# A nanobody against a cyclic nucleotide-binding domain

The starting nanobody sat across two surfaces of a cyclic nucleotide-binding domain-containing protein from Planctomycetota, one helical and one made of strands. Every structure and outcome here was computed, and none was measured. Numbering is sequential along each chain, not an antibody scheme.

Target: MLTRDFLRTVELFAPLSDKDADALIGIGREEIFQKGQVVFRERDPGAKLYLVLSGVVEIAKSGVSGAPAMSLARLGRGEILGEIAAFDGGPRSATAMAAVVQETRLFAWEMVDFNRYLAARPQAALIILSGLLKKLGTRLRKTSEAVQTLVRAL

Starting nanobody: EVQLVESGGGLVQPGGSLRLSCTTSTSIFRFMDVGWYRQAPGKQRELVASISDDGKTIYADSMKGRFTISRDNARNTVFLEMNNLTTEDTAVYYCNAFLGLLGGIPFDYWGQGTQVTVSS

The predicted pose of the binder on its target:
């Protein structure tokens, strides 16, 4: 079960007011997956946003012609998944699967409901969208630095 | 050509301990998630533990409390401290270094493995 205290531990949601946090909890639901169960598949519509409550989700992409699948990330407690496809309206770019541990608990929001929440609550929307931009900026900077380091080593 | 070199495997009695290490030549180690996988005869390879570039750890259920992963970015090295070993921990242990870039270009490097054998 998602609690306000748990939301406070998630950087993206920590600055929300108590009312905005309670409303966010109220529009989602817990989904439980056993090890090996698929959360969503590559090319599925990006219909939901997820928060990991406990357990592990592995993100993997199909191998091209004859190649094995490639692991892209492992996400644990407090991490968000599905956010890119959910916000840009595109298909899932990878498959998400419950992995590593017996039971994985996610909190899920339908994007229709999540977008309605953001539209009705401008302060919450500013907090959440600013946090997402910061998270993506950090990932982009990390990617740029890694590529630059590799090129310089050539 | 990136190489990952595991060491520290060997024969140990039940209840014993081992420390595995893995050193890599890649210049991008500090950006990578690194970890340990194992494969016992007749079984599929499974994650044992991983540690992200910012220090977040993940452990498989059966290793929780017994194993500790850590990293030293200055020496491009990841460690696995294994305690209270049982015969079920017998396997080849593989080092993995992984980076998924935002553009969908992954780097995924594997070592050759080091044998851990737990028997009386």
């Amino acid at each position: 079960m998602l609690t306000r205290d748990f939301l406070r531990t998630v950087e993206l949601f920590a600055p929300l007011s108590d009312k905005d946090a309670d409303a966010l909890i109220g529009i989602g639901r817990e989904e439980i997956f056993q090890k090996g169960q698929v959360v969503f598949r590559e090319r599925d519509p990006g219909a939901k946003l997820y928060l990991v409550l406990s357990g592990v989700v592995e993100i993997a992409k199909s191998g091209v012609s004859g190649a094995p699948a490639m692991s892209l990330a492992r996400l644990g407690r407090g991490e968000i998944l599905g956010e890119i496809a959910a916000f840009d309206g595109g298909p899932r770019s990878a498959t998400a699967m419950a992995a590593v541990v017996q039971e994985t608990r996610l909190f899920a929001w339908e994007m229709v409901d999540f977008n309605r929440y953001l539209a009705a609550r401008p302060q919450a929307a500013l907090i959440i969208l600013s946090g997402l931009l910061k998270k993506l900026g950090t990932r982009l900077r990390k990617t740029s630095e890694a590529v630059q380091t590799l090129v310089r080593a050539l | 050509e990136v190489q990952l070199v595991e060491s520290g495997g060997g024969l140990v009695q039940p209840g014993g301990s081992l420390r595995l290490s893995c050193t890599t030549s890649t210049s991008i180690f500090r950006f990578m998630d690194v970890g340990w996988y194992r494969q016992a005869p007749g079984k599929q390879r499974e994650l044992v533990a991983s540690i992200s570039d910012d220090g977040k750890t993940i452990y498989a259920d059966s290793m929780k409390g017994r194993f500790t992963i850590s990293r030293d970015n200055a020496r491009n090295t990841v460690f696995l401290e294994m305690n209270n070993l049982t015969t079920e921990d017998t396997a080849v242990y593989y080092c993995n270094a992984f980076l998924g870039l935002l553009g969908g270009i992954p780097f995924d490097y594997w070592g050759q493995g080091t044998q851990v054998t737990v028997s009386s």

The binder's I28 and F31 in CDR1, with L101, L102 and F107 in CDR3, covered the target helix from L140 to L150. Its F98 and P106 lay along target residues M70 to A73, while Y37, L47 and I58 gathered around target R74. In CDR2, D53 and K56 formed salt bridges with target K142 and E79. Each step mutated the incumbent, the best design so far.

## Step 1: I28F and K56N

With I28F and K56N, the predicted hold on the target was much looser. I28 had packed on target A146, T149 and L150, while K56 had paired with target E79 and hydrogen-bonded to the R77 backbone. A ring might crowd the helix, and asparagine cannot form a salt bridge, but no reliable pose emerged to test either idea.

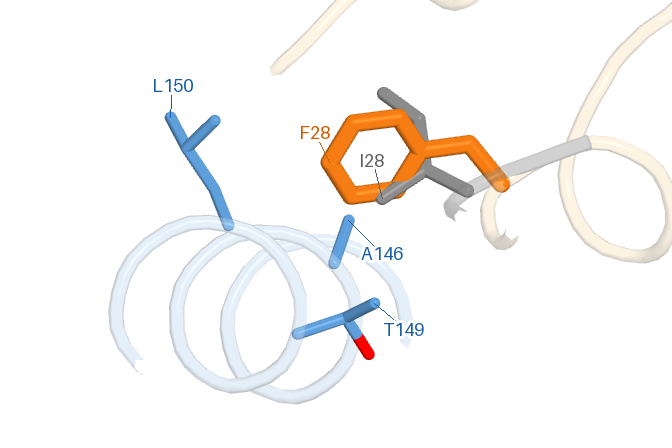
I28F near target A146, T149 and L150, with the old side chain gray, the new one orange and target residues blue. Each close-up shows one of several predicted models, with close polar atoms joined by dashes; only those that persist from model to model count as bonds in the text.

## Step 2: I28W, F31W and D53N

Against the incumbent, I28W, F31W and D53N were predicted to bind far worse. Two bulky indoles replaced the CDR1 side chains lying on the helix, and the charge facing target K142 was removed. The variant could not be placed with confidence, leaving crowding and lost charge both plausible.

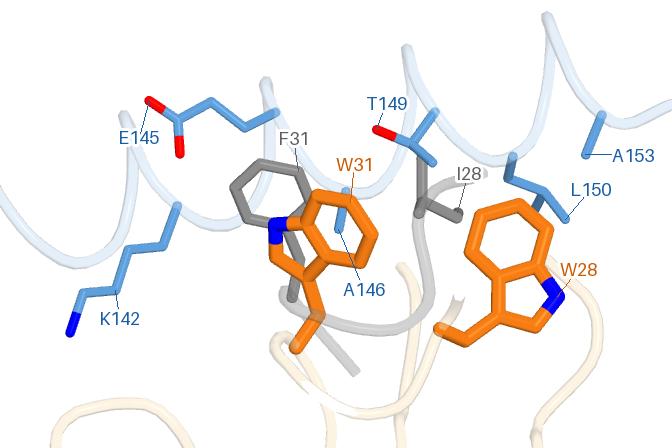
F31W and I28W beside target K142, E145, A146, T149, L150 and A153.

## Step 3: K56S and L102E

The K56S, L102E variant looked like a worse binder in the model. Serine gave up the charge that paired with target E79, and glutamate put an acid where leucine had packed on target L140. Either could be costly, though the new contacts were unresolved.

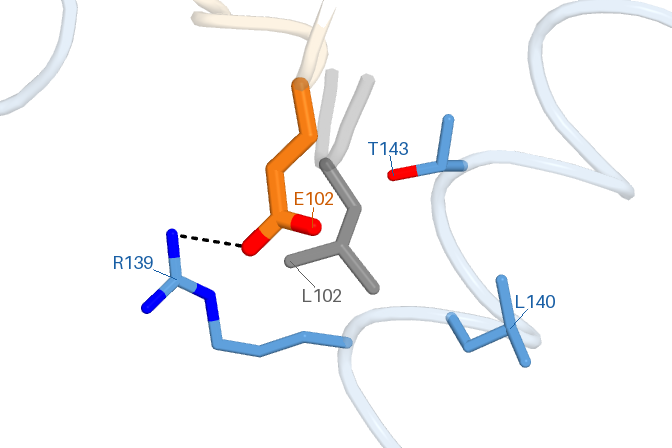
L102E near target R139, L140 and T143.

## Step 4: D53T and K56T

The prediction for D53T with K56T was sharply reduced binding. Short, neutral threonines replaced both CDR2 salt-bridge partners, those for target K142 and E79. The pose was uncertain, but I suspect that charge pairing helped to position this loop.

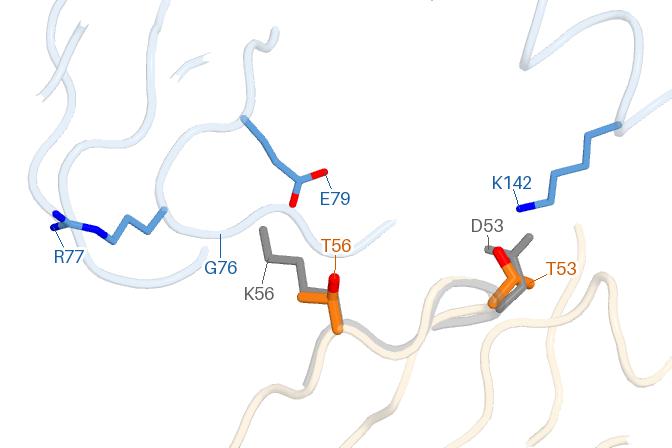
D53T and K56T, laid onto the earlier design's pose, with target G76, R77, E79 and K142.

## Step 5: L102F and F107M

For L102F and F107M, the model expected binding to hold about steady. Like the leucine, F102 packed on target L140 and hydrogen-bonded through its backbone to T143, while M107 took over the packing on target L150. These CDR3 sites seemed to accept more than one hydrophobic shape. Neither mutation was kept.

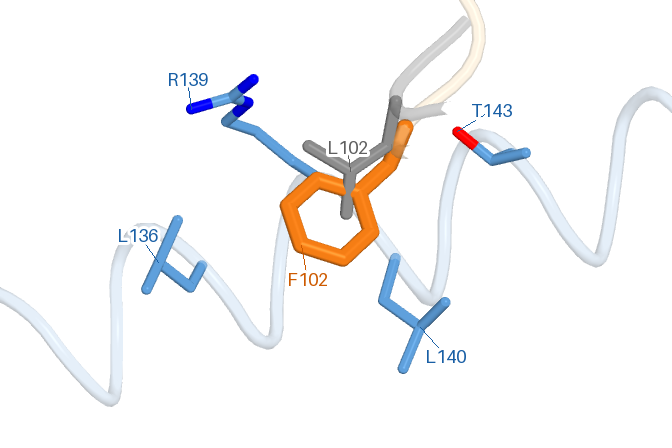
L102F among target L136, R139, L140 and T143.

## Step 6: I58A, L99F and I105Y

The sequence containing I58A, L99F and I105Y bound more loosely in the prediction. Alanine removed most of a side chain that had rested on target V56 and R74. The aromatics went into CDR3, where L99 had only grazed target K142 and A146 and I105 had no consistent partner. Lost packing is a reasonable guess, but there was no dependable pose.

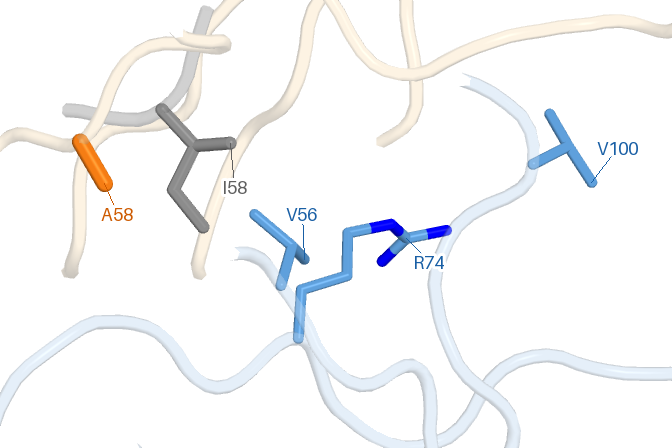
I58A near target V56, R74 and V100.

## Step 7: I28L and G103F

I28L with G103F loosened the modelled grip. Leucine moved the branch point of a side chain lying on target A146, T149 and L150. G103 had no regular target contact, but glycine permits turns that phenylalanine resists. With the placement unsettled, I could not separate helix fit from loop shape.

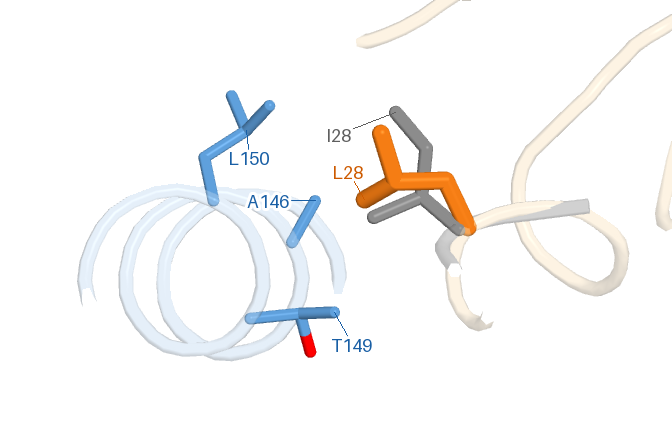
I28L beside target A146, T149 and L150.

## Step 8: G104D and D108N

G104D and D108N together were predicted to bind about as well as the incumbent. Neither CDR3 position had made steady contact; now D104 brushed target L72 and N108 remained free. Binder L102 gained packing on target R139, and I105 on M70 and L72, while Y37 lost its packing on R74 and P106 on M70. These shifts may have cancelled, and the incumbent stayed.

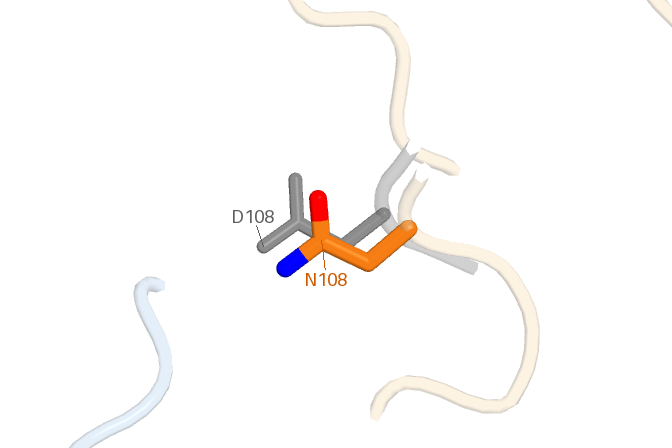
D108N, with no target residue close enough to be drawn.

## Step 9: L99I and G100L

The L99I, G100L variant came out as a weaker predicted binder. L99 had lightly touched target K142 and A146, and G100 had skimmed target L72. Branching and bulk may have strained this stretch of CDR3, although the model settled on no clear arrangement.

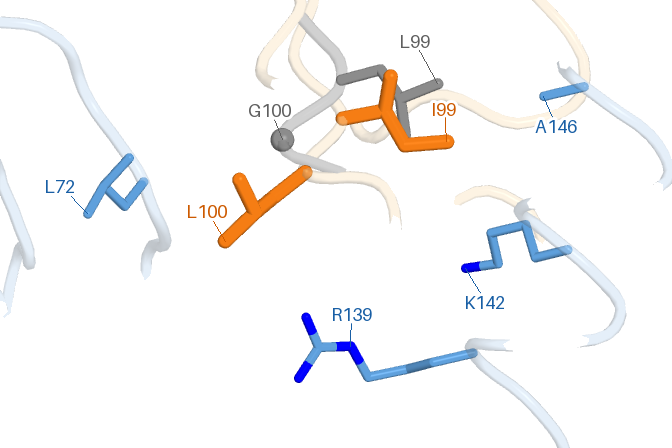
L99I and G100L with target L72, R139, K142 and A146.

## Step 10: D53S and Y59R

D53S with Y59R was predicted to reduce binding. Serine removed the acid paired with target K142, and arginine added positive charge at a position with no stable contact. No trustworthy pose resulted. All three replacements of D53 had now accompanied losses, which suggested the salt bridge mattered, though none was made alone.

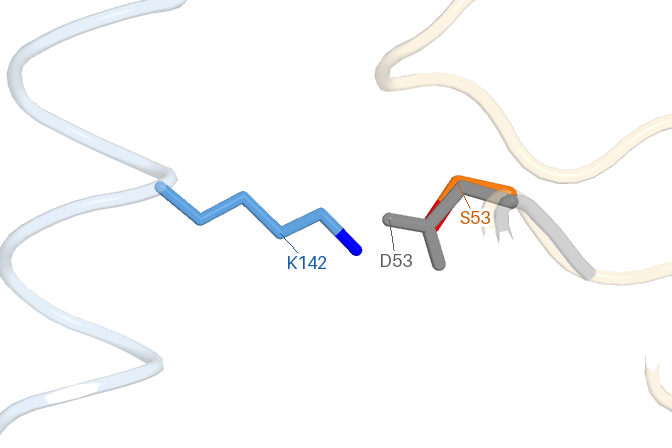
D53S, laid onto the earlier design's pose, with target K142.

## Step 11: S27T and G104D

For S27T and G104D, the model expected binding to rise, and both were carried into a new incumbent. S27 had brushed target T149, L150 and A153; threonine brushed just T149 and A153. D104 found no steady partner, although binder D108 now packed on target M70. These small shifts did not really explain the gain or show which mutation supplied it.

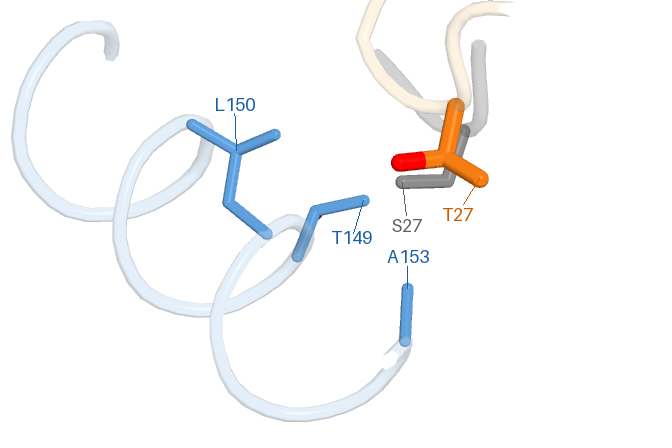
S27T near target T149, L150 and A153.

## Step 12: G35S, Y59F and P106D

The sequence with G35S, Y59F and P106D bound much more loosely in the model. S35 turned a glancing contact with target R74 into a hydrogen bond, and F59 newly grazed target V101. D106 kept proline's packing on target M70 but not on L72, and binder D108 lost both M70 and its hydrogen bond to the target S71 backbone. An acid against this hydrophobic strand may have cost more than the new bond returned.

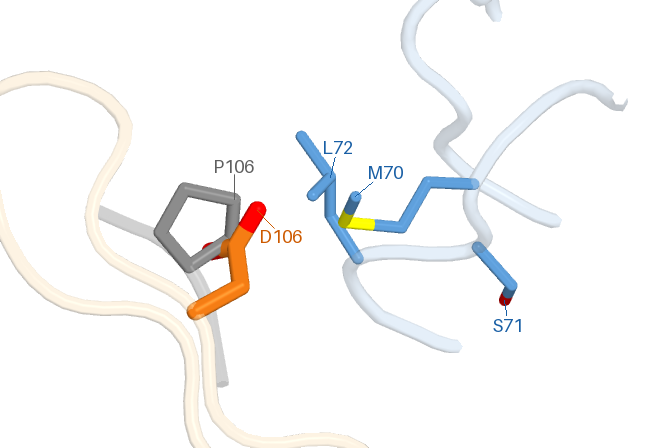
P106D along target M70, S71 and L72.

## Step 13: I28T, S50T and L102M

With I28T, S50T and L102M, the computed hold was far looser. Threonine made position 28 smaller and more polar against target T149 and L150. Position 50 gained a methyl beside target R74, and flexible methionine replaced the leucine on target R139. Poorer packing was possible at each site, but the pose was too uncertain to tell.

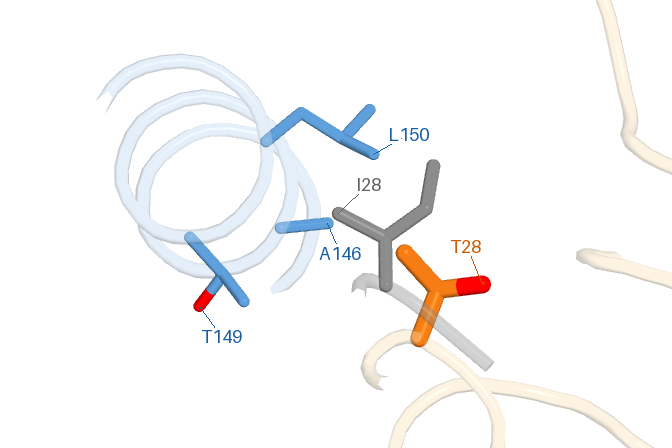
I28T beside target A146, T149 and L150.

## Step 14: V34T and D108S

V34T and D108S were predicted to bind far worse than the incumbent. T34 only brushed target R74, as valine had. S108 still packed on target M70 but lost aspartate's hydrogen bond to the S71 backbone. That bond may have secured CDR3, though a polar group at position 34 could also have disturbed the nanobody's core.

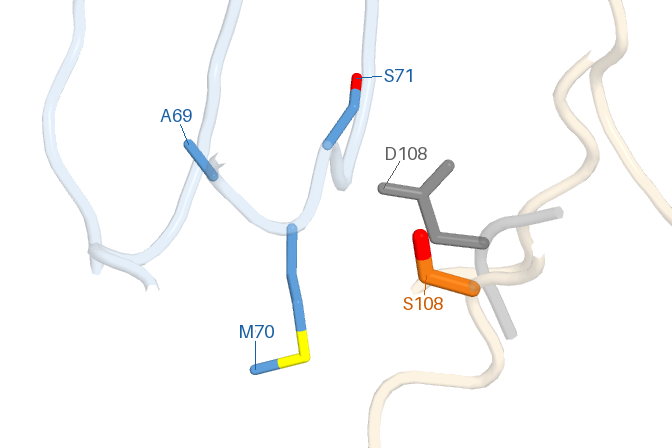
D108S near target A69, M70 and S71.

## Step 15: S50V and L101V

The S50V, L101V variant looked like a much poorer binder in the model. Valine removed a hydroxyl beside target R74 and shortened the side chain resting on target T143. No convincing pose appeared. Both β-branched replacements of S50 had accompanied large losses, hinting at limited room near the arginine.

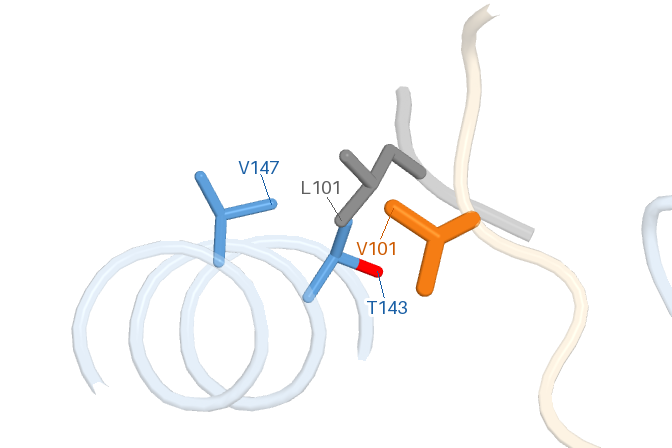
L101V with target T143 and V147.

## Step 16: K56R and F98V

The prediction for K56R with F98V was greatly enhanced binding, and this became the incumbent. K56 had lost steady target contact in the previous incumbent; arginine, with its longer reach, restored packing and a salt bridge to target E79. V98 kept target S71 and L72 but gave up A73 and R74. Binder S50 and the D33 backbone gained hydrogen bonds to R74, and the L102 backbone regained its bond to target T143. Removing the ring may have let R74 settle, but the two mutations were not tested separately.

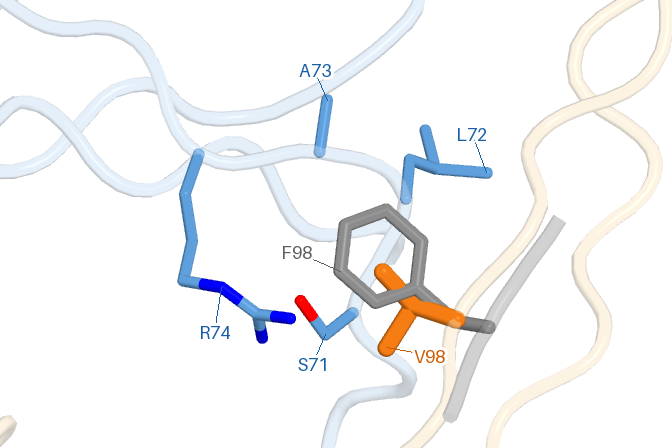
F98V along target S71, L72, A73 and R74.

## Step 17: T27A, V98L and P106G

For T27A, V98L and P106G, binding was expected to rise, and all three were kept. L98 recovered target A73 and R74, perhaps supplying reach without a ring's bulk. A27 still grazed target T149 and A153 but not L150, and G106 traded packing on target M70 for light contact with M70 and L72. Binder D33 gained a salt bridge to R74 as S50 lost its hydrogen bond, and L101 gained packing on target A146. Glycine's flexibility may have helped this adjustment.

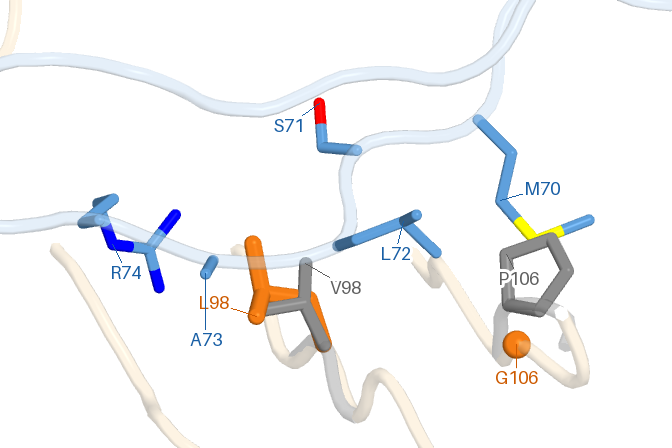
V98L and P106G along target M70, S71, L72, A73 and R74.

## The resulting design

The best design came from step 17 and differed from the start by S27A, K56R, F98L, G104D and P106G. It was predicted to bind far better than the starting nanobody, with a confidently modelled interface in which D104 now formed a salt bridge with target K61.

Final nanobody: EVQLVESGGGLVQPGGSLRLSCTTSTAIFRFMDVGWYRQAPGKQRELVASISDDGRTIYADSMKGRFTISRDNARNTVFLEMNNLTTEDTAVYYCNALLGLLGDIGFDYWGQGTQVTVSS

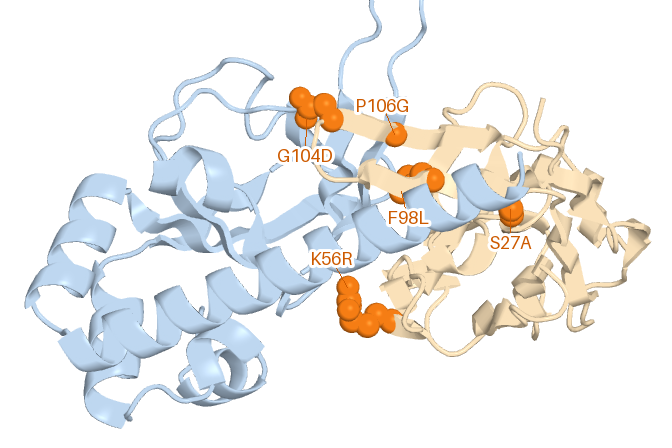
The final complex, with the target pale blue, the binder pale orange and side chains that differ from the start as orange spheres.

## What this target wants

Mutations always came in groups, so preferences at single positions remain inferences. On the target helix, the predictions favored hydrophobic cover from binder I28, F31, L101, L102 and F107, with phenylalanine at 102 and methionine at 107 tolerated together.

On the strands, they favored a medium aliphatic side chain at binder position 98, with the G100 backbone and D108 hydrogen-bonding to the backbone of target L72 and S71. Target R74 was the hub, met by binder D33, Y37 and N96 through polar contacts and by L47, S50, I58 and L98 through packing. The favored charge pairs also included binder D53 with target K142, R56 with E79, and D104 with K61.

The predictions argued against replacing I28, neutralizing position 53 or 56, branching at 50, trimming 58 or 101, adding bulk at glycines 100 and 103, putting serine at 108, and placing acids at 102 or 106, where they would face hydrophobic target residues.